# A minibinder against 2-dehydro-3-deoxy-6-phosphogalactonate aldolase

The surface our binder covered was a largely hydrophobic stretch of strands and loops, bordered by helices. It belonged to 2-dehydro-3-deoxy-6-phosphogalactonate aldolase from Enterobacterales.

Here is the target: MAKVVGSRGFVGAGTVLTEHQVYQVADAGGQLIISPNMEPSVIRASCELGLTSLPGIATPSEAFTALHAGASALKLFPAELITPAIVKAMRAVLPAEAVCLPVGGINPDAEQMRRYRQSGARGFGLGGGLYQPGISLTTLRERALAYNSAWHQADKK

And here is the 66-residue starting binder: DDEQFLLMMFPTLEEFTVYITPDEVRIEFDNGEDIIIDLGNDNGNADVIVFVDDKGDIIILIRKRN

Backbone model:
């Protein structure tokens, strides 16, 4: 069982695939719906319940469909495929307020992160680069620190 | 405004407690280990939101703003 101390502890879910799961998260007091895919019924349900929605997309068509359904931000997945050049191309056609977060293949590398930021990314999502089954908590801590440090360095002008 | 986000997602290994201060996020596990994320020189302009899903995964969202 998890305990959160502080005014900013919230419930969310990291892999929401169905509308039913959205309602389950909402019933538990959750505020964040993260999905690996772009399913409009999941996005619409999240939006109608006032929850933050972060669906995965890889193409402009998916991005516009997600935004039209009410997505709060766009998970650009997988970032191994969605390079800074592709992010820049997407930013040229997406609404200025759309938040794009590359996910997958992001390294704790300030220069890589800076290239994404300069291309219009508003941040990053870290999962597989942070954790693999079997790693120690010490390794996880070291990776989290490395990512955080690189991220702050990339924000420097 | 130039808002920047960092999202970290990983499964929990143990039961844990999250402490959030202006300088850091500390996740203390019942096995005696912790993860400390330093918010850096920008800690006065960063917001941290921690989510926990029903499978015990920790989701940390850091939002920096000017």
């Amino acid at each position: 069982m998890a305990k959160v101390v502080g005014s900013r502890g919230f419930v969310g879910a990291g892999t929401v695939l169905t509308e039913h799961q959205v309602y389950q998260v909402a019933d538990a007091g959750g505020q964040l719906i993260i999905s690996p895919n772009m399913e409009p019924s999941v996005i619409r349900a999240s939006c109608e319940l006032g929850l933050t929605s972060l669906p995965g997309i890889a193409t402009p068509s998916e991005a516009f469909t997600a935004l039209h359904a009410g997505a709060s931000a766009l998970k650009l997945f997988p970032a191994e495929l969605i390079t800074p050049a592709i992010v820049k191309a997407m930013r040229a056609v997406l609404p200025a307020e759309a938040v794009c977060l590359p996910v997958g293949g992001i390294n704790p590398d300030a220069e890589q992160m800076r290239r994404y930021r300069q291309s219009g990314a508003r941040g990053f999502g870290l999962g597989g680069g942070l954790y693999q089954p079997g790693i120690s908590l010490t390794t996880l801590r070291e990776r989290a620190l490395a990512y955080n440090s690189a991220w702050h360095q990339a924000d420097k002008k | 405004d130039d808002e920047q986000f960092l999202l970290m997602m990983f499964p929990t290994l143990e039961e844990f407690t999250v402490y959030i201060t202006p300088d850091e996020v500390r996740i203390e596990f019942d096995n005696g280990e912790d993860i400390i994320i330093d918010l850096g020189n920008d800690n006065g302009n960063a917001d941290v939101i921690v989510f926990v899903d029903d499978k015990g995964d920790i989701i940390i969202l850091i939002r920096k703003r000017n």

The structures and binding effects you'll see may be plausible, but all were computed and none measured.

At the start, the binder's first strand paired with the target's backbone at Arg122, Phe124 and Leu126. Its second and fifth strands paired with the target's N-terminal region, while its fourth and sixth lay against the helix carrying Arg141, Asn148 and Trp151. Each new design was made from the best so far, the current lead, and compared with it.

## I59V

For I59V, predicted binding was weaker than for the starting design. Ile59, on the binder's sixth strand, had rested against the target's Ile34. Valine is one carbon shorter and may have left that hydrophobic contact underfilled, though the variant's placement was too uncertain to tell. Isoleucine stayed.

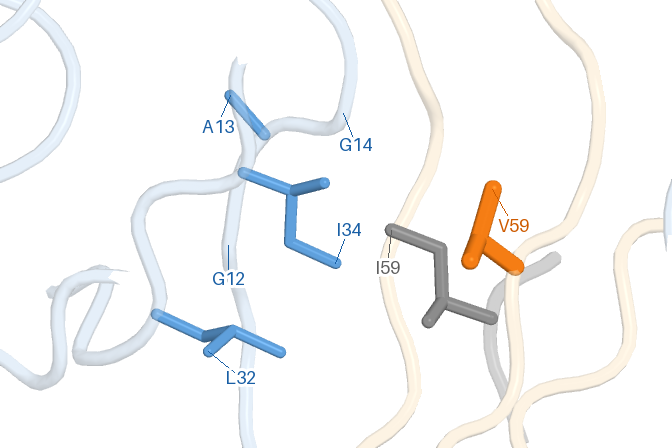
I59V near the target's Leu32 and Ile34, with the old side chain in gray, the new one in orange and target residues in blue. Dashes in these pictures mark polar contacts in a single prediction; some don't hold up in repeat predictions, and the text doesn't count them.

## I37L

Honestly, I37L looked like an improvement in predicted binding. On the binder's fourth strand, Ile37 had touched the target's Asn148, and leucine reached Ala144 as well. Leucine branches farther from the backbone, which probably suited this helix face. Elsewhere, the binder's Met8, Phe10 and Val50 picked up the target's Tyr147, Ala144 and Val4, respectively. This design became the current lead.

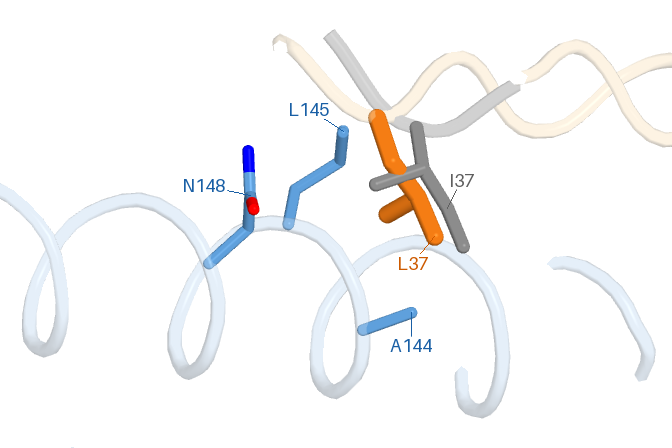
I37L beside the target's Ala144, Leu145 and Asn148.

## L6F

With L6F introduced, predicted affinity fell sharply. Leu6, on the binder's first strand, had nestled against the target's Leu126 and Trp151. No reliable complex emerged with phenylalanine. The ring was still hydrophobic, so I'd suspect that its shape was a poor match for the space. Leucine was kept.

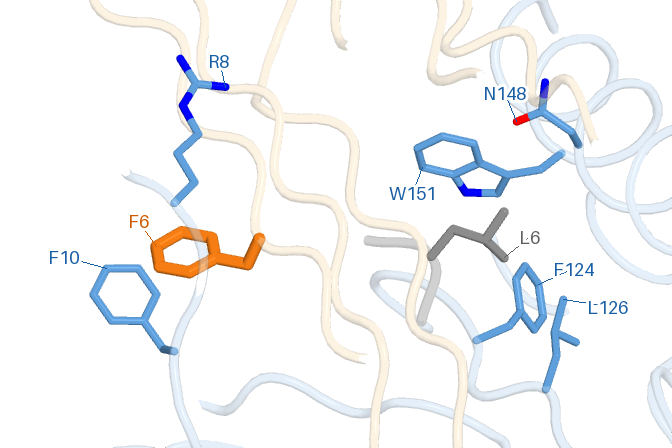
L6F laid onto the earlier design's pose, near the target's Phe124, Leu126 and Trp151.

## V48I

The V48I variant was predicted to bind far more weakly than the current lead. Val48, on the binder's fifth strand, had only grazed the target's Arg8, yet with isoleucine the binder could not be placed with confidence. So faint a contact doesn't explain so large a loss. The mutation was dropped.

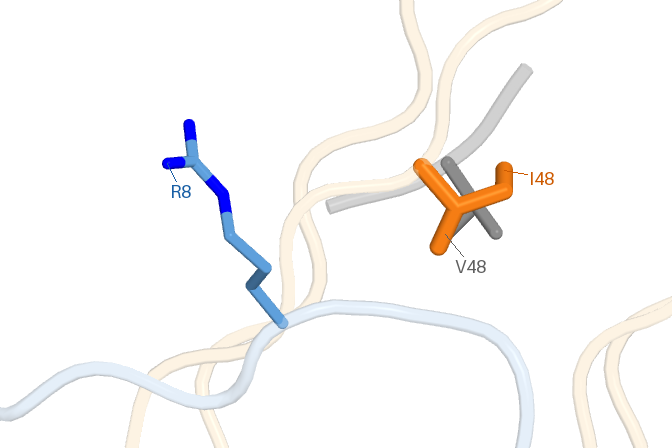
V48I next to the target's Arg8.

## F10H

Frankly, F10H looked like a big step backward in the predictions. The binder's Phe10, on the first strand, had sat against the target's Leu130, Leu140 and Ala144. With histidine, the binding arrangement became uncertain. A smaller, more polar ring presumably made a poor partner for those nonpolar side chains. The current lead stood.

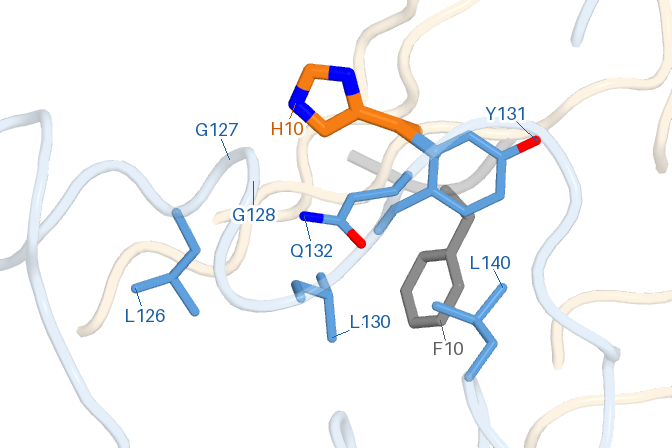
F10H among the target's Leu130, Tyr131 and Leu140.

## E3D, F5E and L7I

With E3D, F5E and L7I introduced together, computed affinity dropped steeply. The binder's Glu3, in the opening loop, had hydrogen-bonded to the target's Arg122. On the first strand, Phe5 had packed against the target's Val99, Leu101 and Arg122, and both Phe5 and Leu7 had paired with the target's backbone.

The variant had no dependable pose. I'd suspect F5E, which put a charge where a ring had covered hydrophobic residues, but this design couldn't separate the mutations. The combination was discarded.

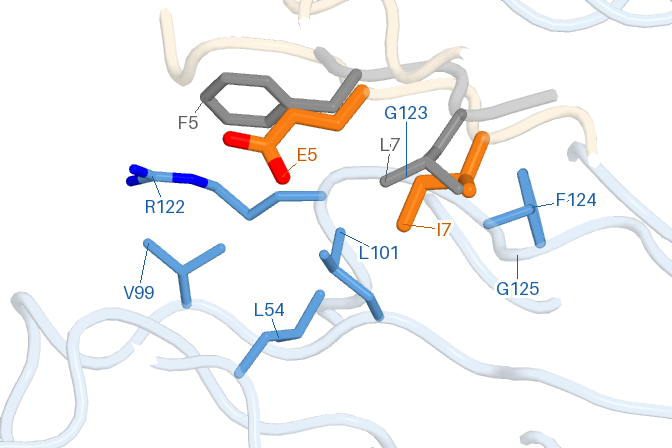
F5E and L7I by the target's Val99, Leu101, Arg122 and Phe124.

## V18A

Binding of the V18A variant was predicted to be stronger than that of the current lead. Val18, on the binder's second strand, had made backbone hydrogen bonds with the target's Lys3 and Val5, whereas alanine merely brushed Lys3 and Val4.

The binder's Glu33 gained a hydrogen bond to the target's Thr138, but its Met8 lost Tyr147 and Asn148, and its Phe10 lost Leu130. Those contacts don't readily account for the gain. V18A was carried forward.

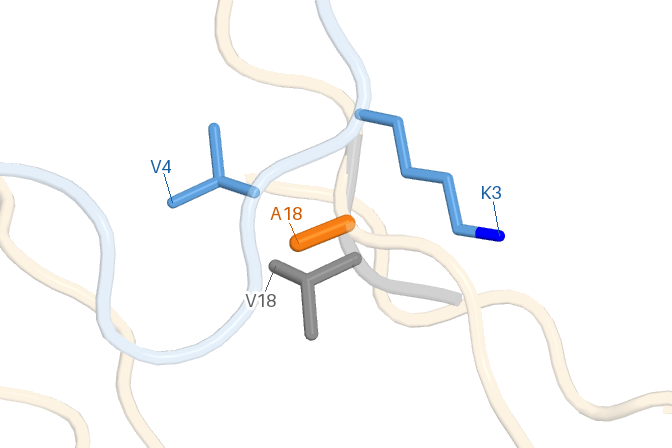
V18A beside the target's Lys3 and Val4.

## I20L

I20L looked like a step backward for predicted binding. Also on the binder's second strand, Ile20 had leaned on the target's Val4, while leucine hardly reached Val5. The binder's Phe16 gained backbone pairing with the target's Lys3, but that apparently didn't compensate. Isoleucine, which branches close to the backbone and favors strands, may have held this edge better, and it stayed.

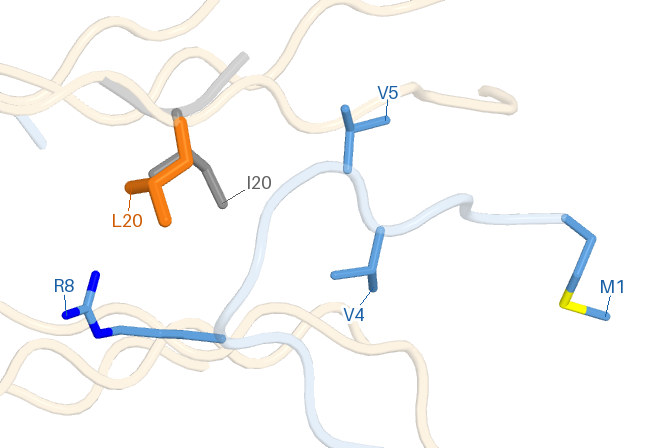
I20L near the target's Met1, Val4, Val5 and Arg8.

## E3D, F10W and Y19T

With E3D, F10W and Y19T introduced, predicted affinity rose. In the current lead, the binder's Phe10 had packed against the target's Leu140, and tryptophan spread across Leu130 and Tyr131 too. The shorter Asp3 gave up Glu3's salt bridge and hydrogen bond to the target's Arg122. On the second strand, Tyr19 had lacked a steady partner, and threonine just skimmed the target's Met1 and Ala2.

Elsewhere, the binder's Asp34 gained a backbone hydrogen bond to the target's Arg141, and its Leu13 left Leu137. A broad ring on a hydrophobic patch is an appealing explanation, but no design isolated it. All three mutations entered the current lead.

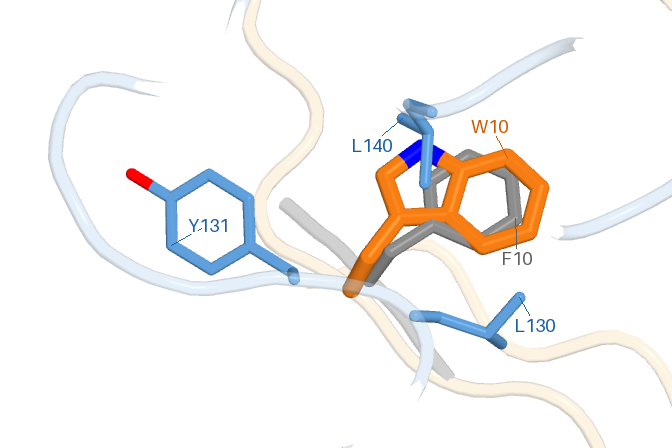
F10W against the target's Leu130, Tyr131 and Leu140.

## G40D

For G40D, predicted binding was on par with the current lead. Gly40, in a binder loop, had scarcely met the target's His152, and aspartate settled against it. A polar contact at the rim competes with water, which may be why it added nothing clear. Glycine remained.

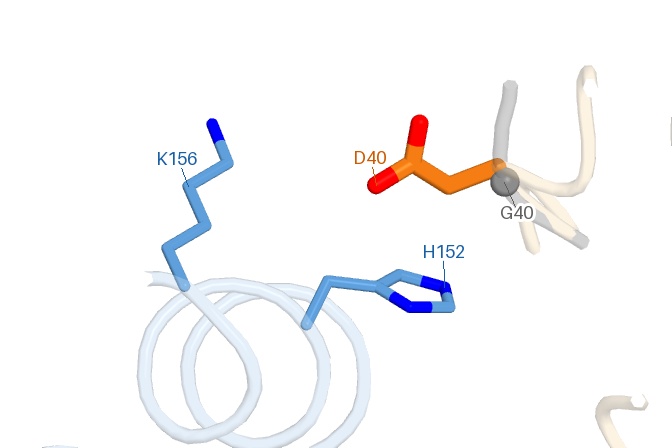
G40D near the target's His152 and Lys156.

## E14A

Honestly, E14A looked like a wash in the predictions. At this binder loop position, neither glutamate nor alanine held a lasting contact with the target, so the charge probably contributed little. The binder's Thr21 also slipped off the target's Met1 without evident cost. The mutation wasn't adopted.

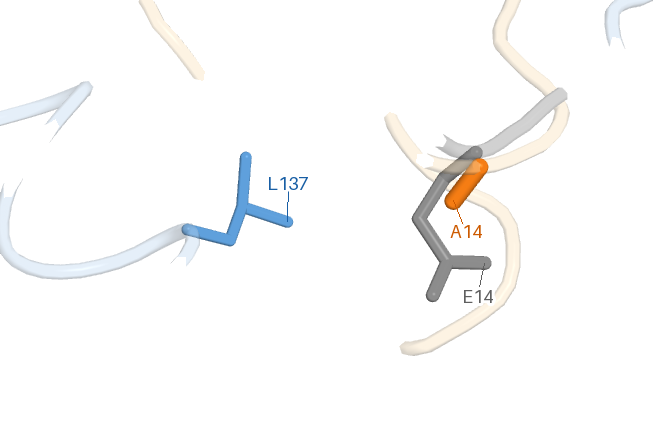
E14A with the target's Leu137.

## E33D

With E33D introduced, computed affinity held steady. Glu33, on the binder's fourth strand, had touched the target's Leu137 and hydrogen-bonded to Thr138. The shorter aspartate kept only Leu137, and the binder's Thr21 again left the target's Met1. The Thr138 bond therefore seemed dispensable, though the current lead kept its glutamate.

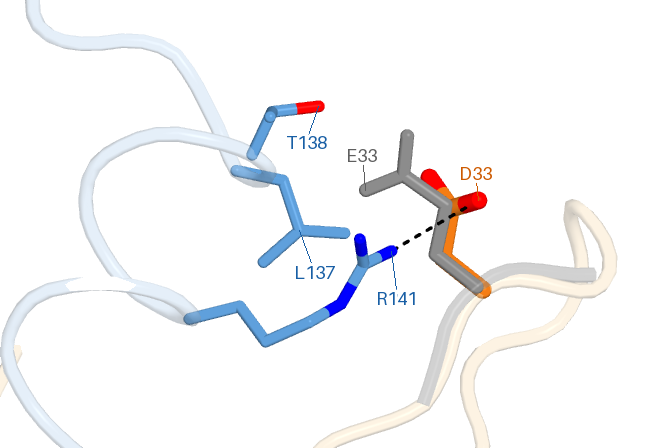
E33D beside the target's Leu137, Thr138 and Arg141.

## N31Q

The N31Q variant was predicted to bind much more weakly than the current lead. Asn31, in a binder loop, had lightly touched the target's Leu137, and glutamine found no steady partner. The binder's Glu33 lost both Leu137 and Thr138, and its Thr21 lost Met1, although its Met8 regained Asn148.

Asparagine often stabilizes tight turns, so the longer side chain may have disturbed this loop and the strand after it. Asn31 stayed.

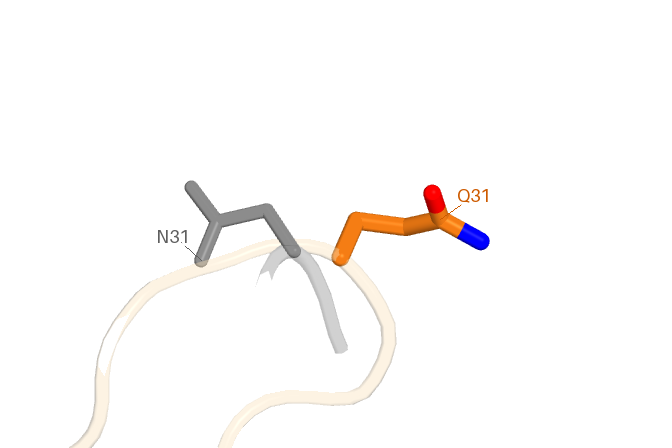
N31Q with the old binder laid onto the new pose, and no target residue close enough to draw.

## I35L

I35L looked like a draw for predicted binding. Ile35, on the binder's fourth strand, had lain against the target's Arg141, and leucine added Ala144 and Leu145. The binder's Leu13 and Glu14 reached the target's Leu137, and its Lys55 hydrogen-bonded to the backbone of Thr15. But the binder's Trp10 lost the target's Tyr131, so gains and losses may have canceled. The current lead was unchanged.

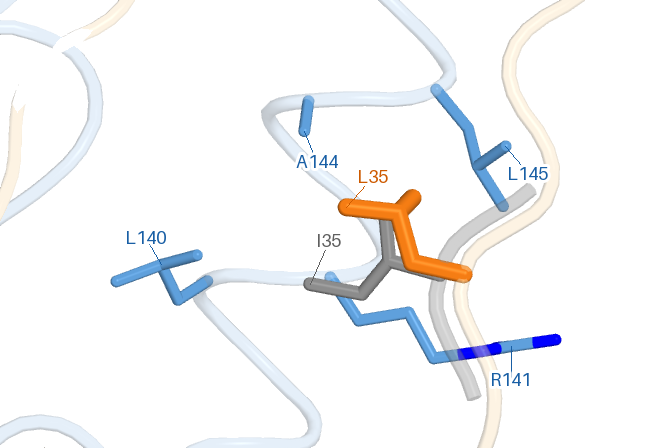
I35L against the target's Arg141, Ala144 and Leu145.

## L6I

With L6I introduced, predicted affinity plunged. The binder's Leu6 had still been sitting against the target's Leu126 and Trp151, and isoleucine yielded no trustworthy complex. Notice that these side chains are the same size and differ in branching. Taken with L6F, that suggested a site sensitive to shape, where hydrophobicity alone wasn't enough. Leucine was retained.

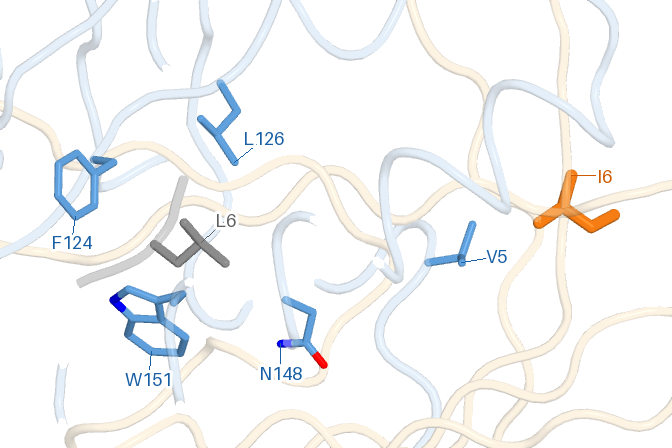
L6I laid onto the earlier design's pose, near the target's Phe124, Leu126 and Trp151.

## N66H

Predicted binding for N66H was about level with the current lead. The binder's terminal Asn66 had made glancing contact with the target's Arg117 and Asp155. Histidine packed against Asp155 and hydrogen-bonded to it, while the binder's Thr21 lost the target's Met1. A bond from a mobile chain end may be worth little, and the mutation was left out.

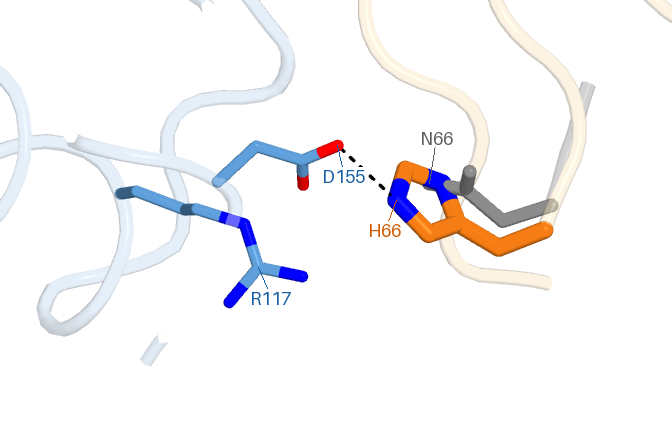
N66H near the target's Arg117 and Asp155.

## What this target wants from a binder

The best design carried E3D, F10W, V18A, Y19T and I37L. It was predicted to bind far better than the start, with a confidently modelled interface.

Here is its sequence: DDDQFLLMMWPTLEEFTATITPDEVRIEFDNGEDIILDLGNDNGNADVIVFVDDKGDIIILIRKRN

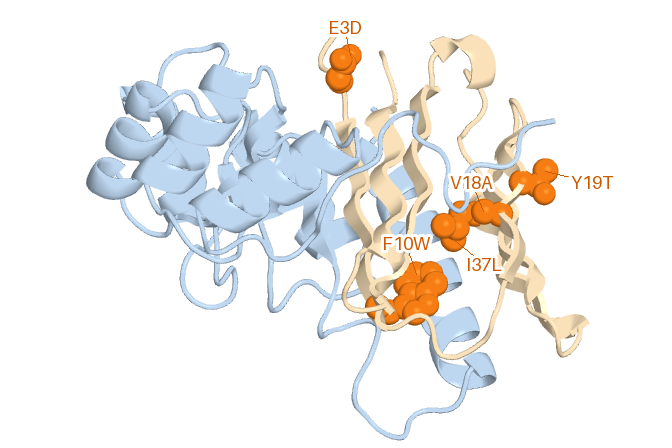
The final complex, with the target in pale blue, the binder in pale orange and side chains that differ from the start as orange spheres.

The predictions favor a first strand paired with the target's backbone from Arg122 to Leu126 and lined with hydrophobic side chains. On the binder, that means Phe5 over the target's Val99 and Leu101, leucine specifically at position 6 against Leu126 and Trp151, and a large aromatic at position 10 over Leu130, Tyr131 and Leu140.

Along the target's helix, they favor leucine at binder position 37, against Ala144 and Asn148, and accept either isoleucine or leucine at 35. The binder's Phe51 on the target's Leu32, and its Lys64 bridging to Asp155, were present at both start and finish but never tested. Elsewhere on the binder, the predictions prefer alanine at 18, isoleucine at 20 and 59, asparagine at 31 and valine at 48.

They argue against reshaping the binder's Leu6, placing histidine at 10 and, more tentatively, putting a charge at 5. Even conservative swaps at lightly touching positions brought large predicted losses, while polar mutations around the rim, at binder positions 14, 33, 40 and 66, made little difference.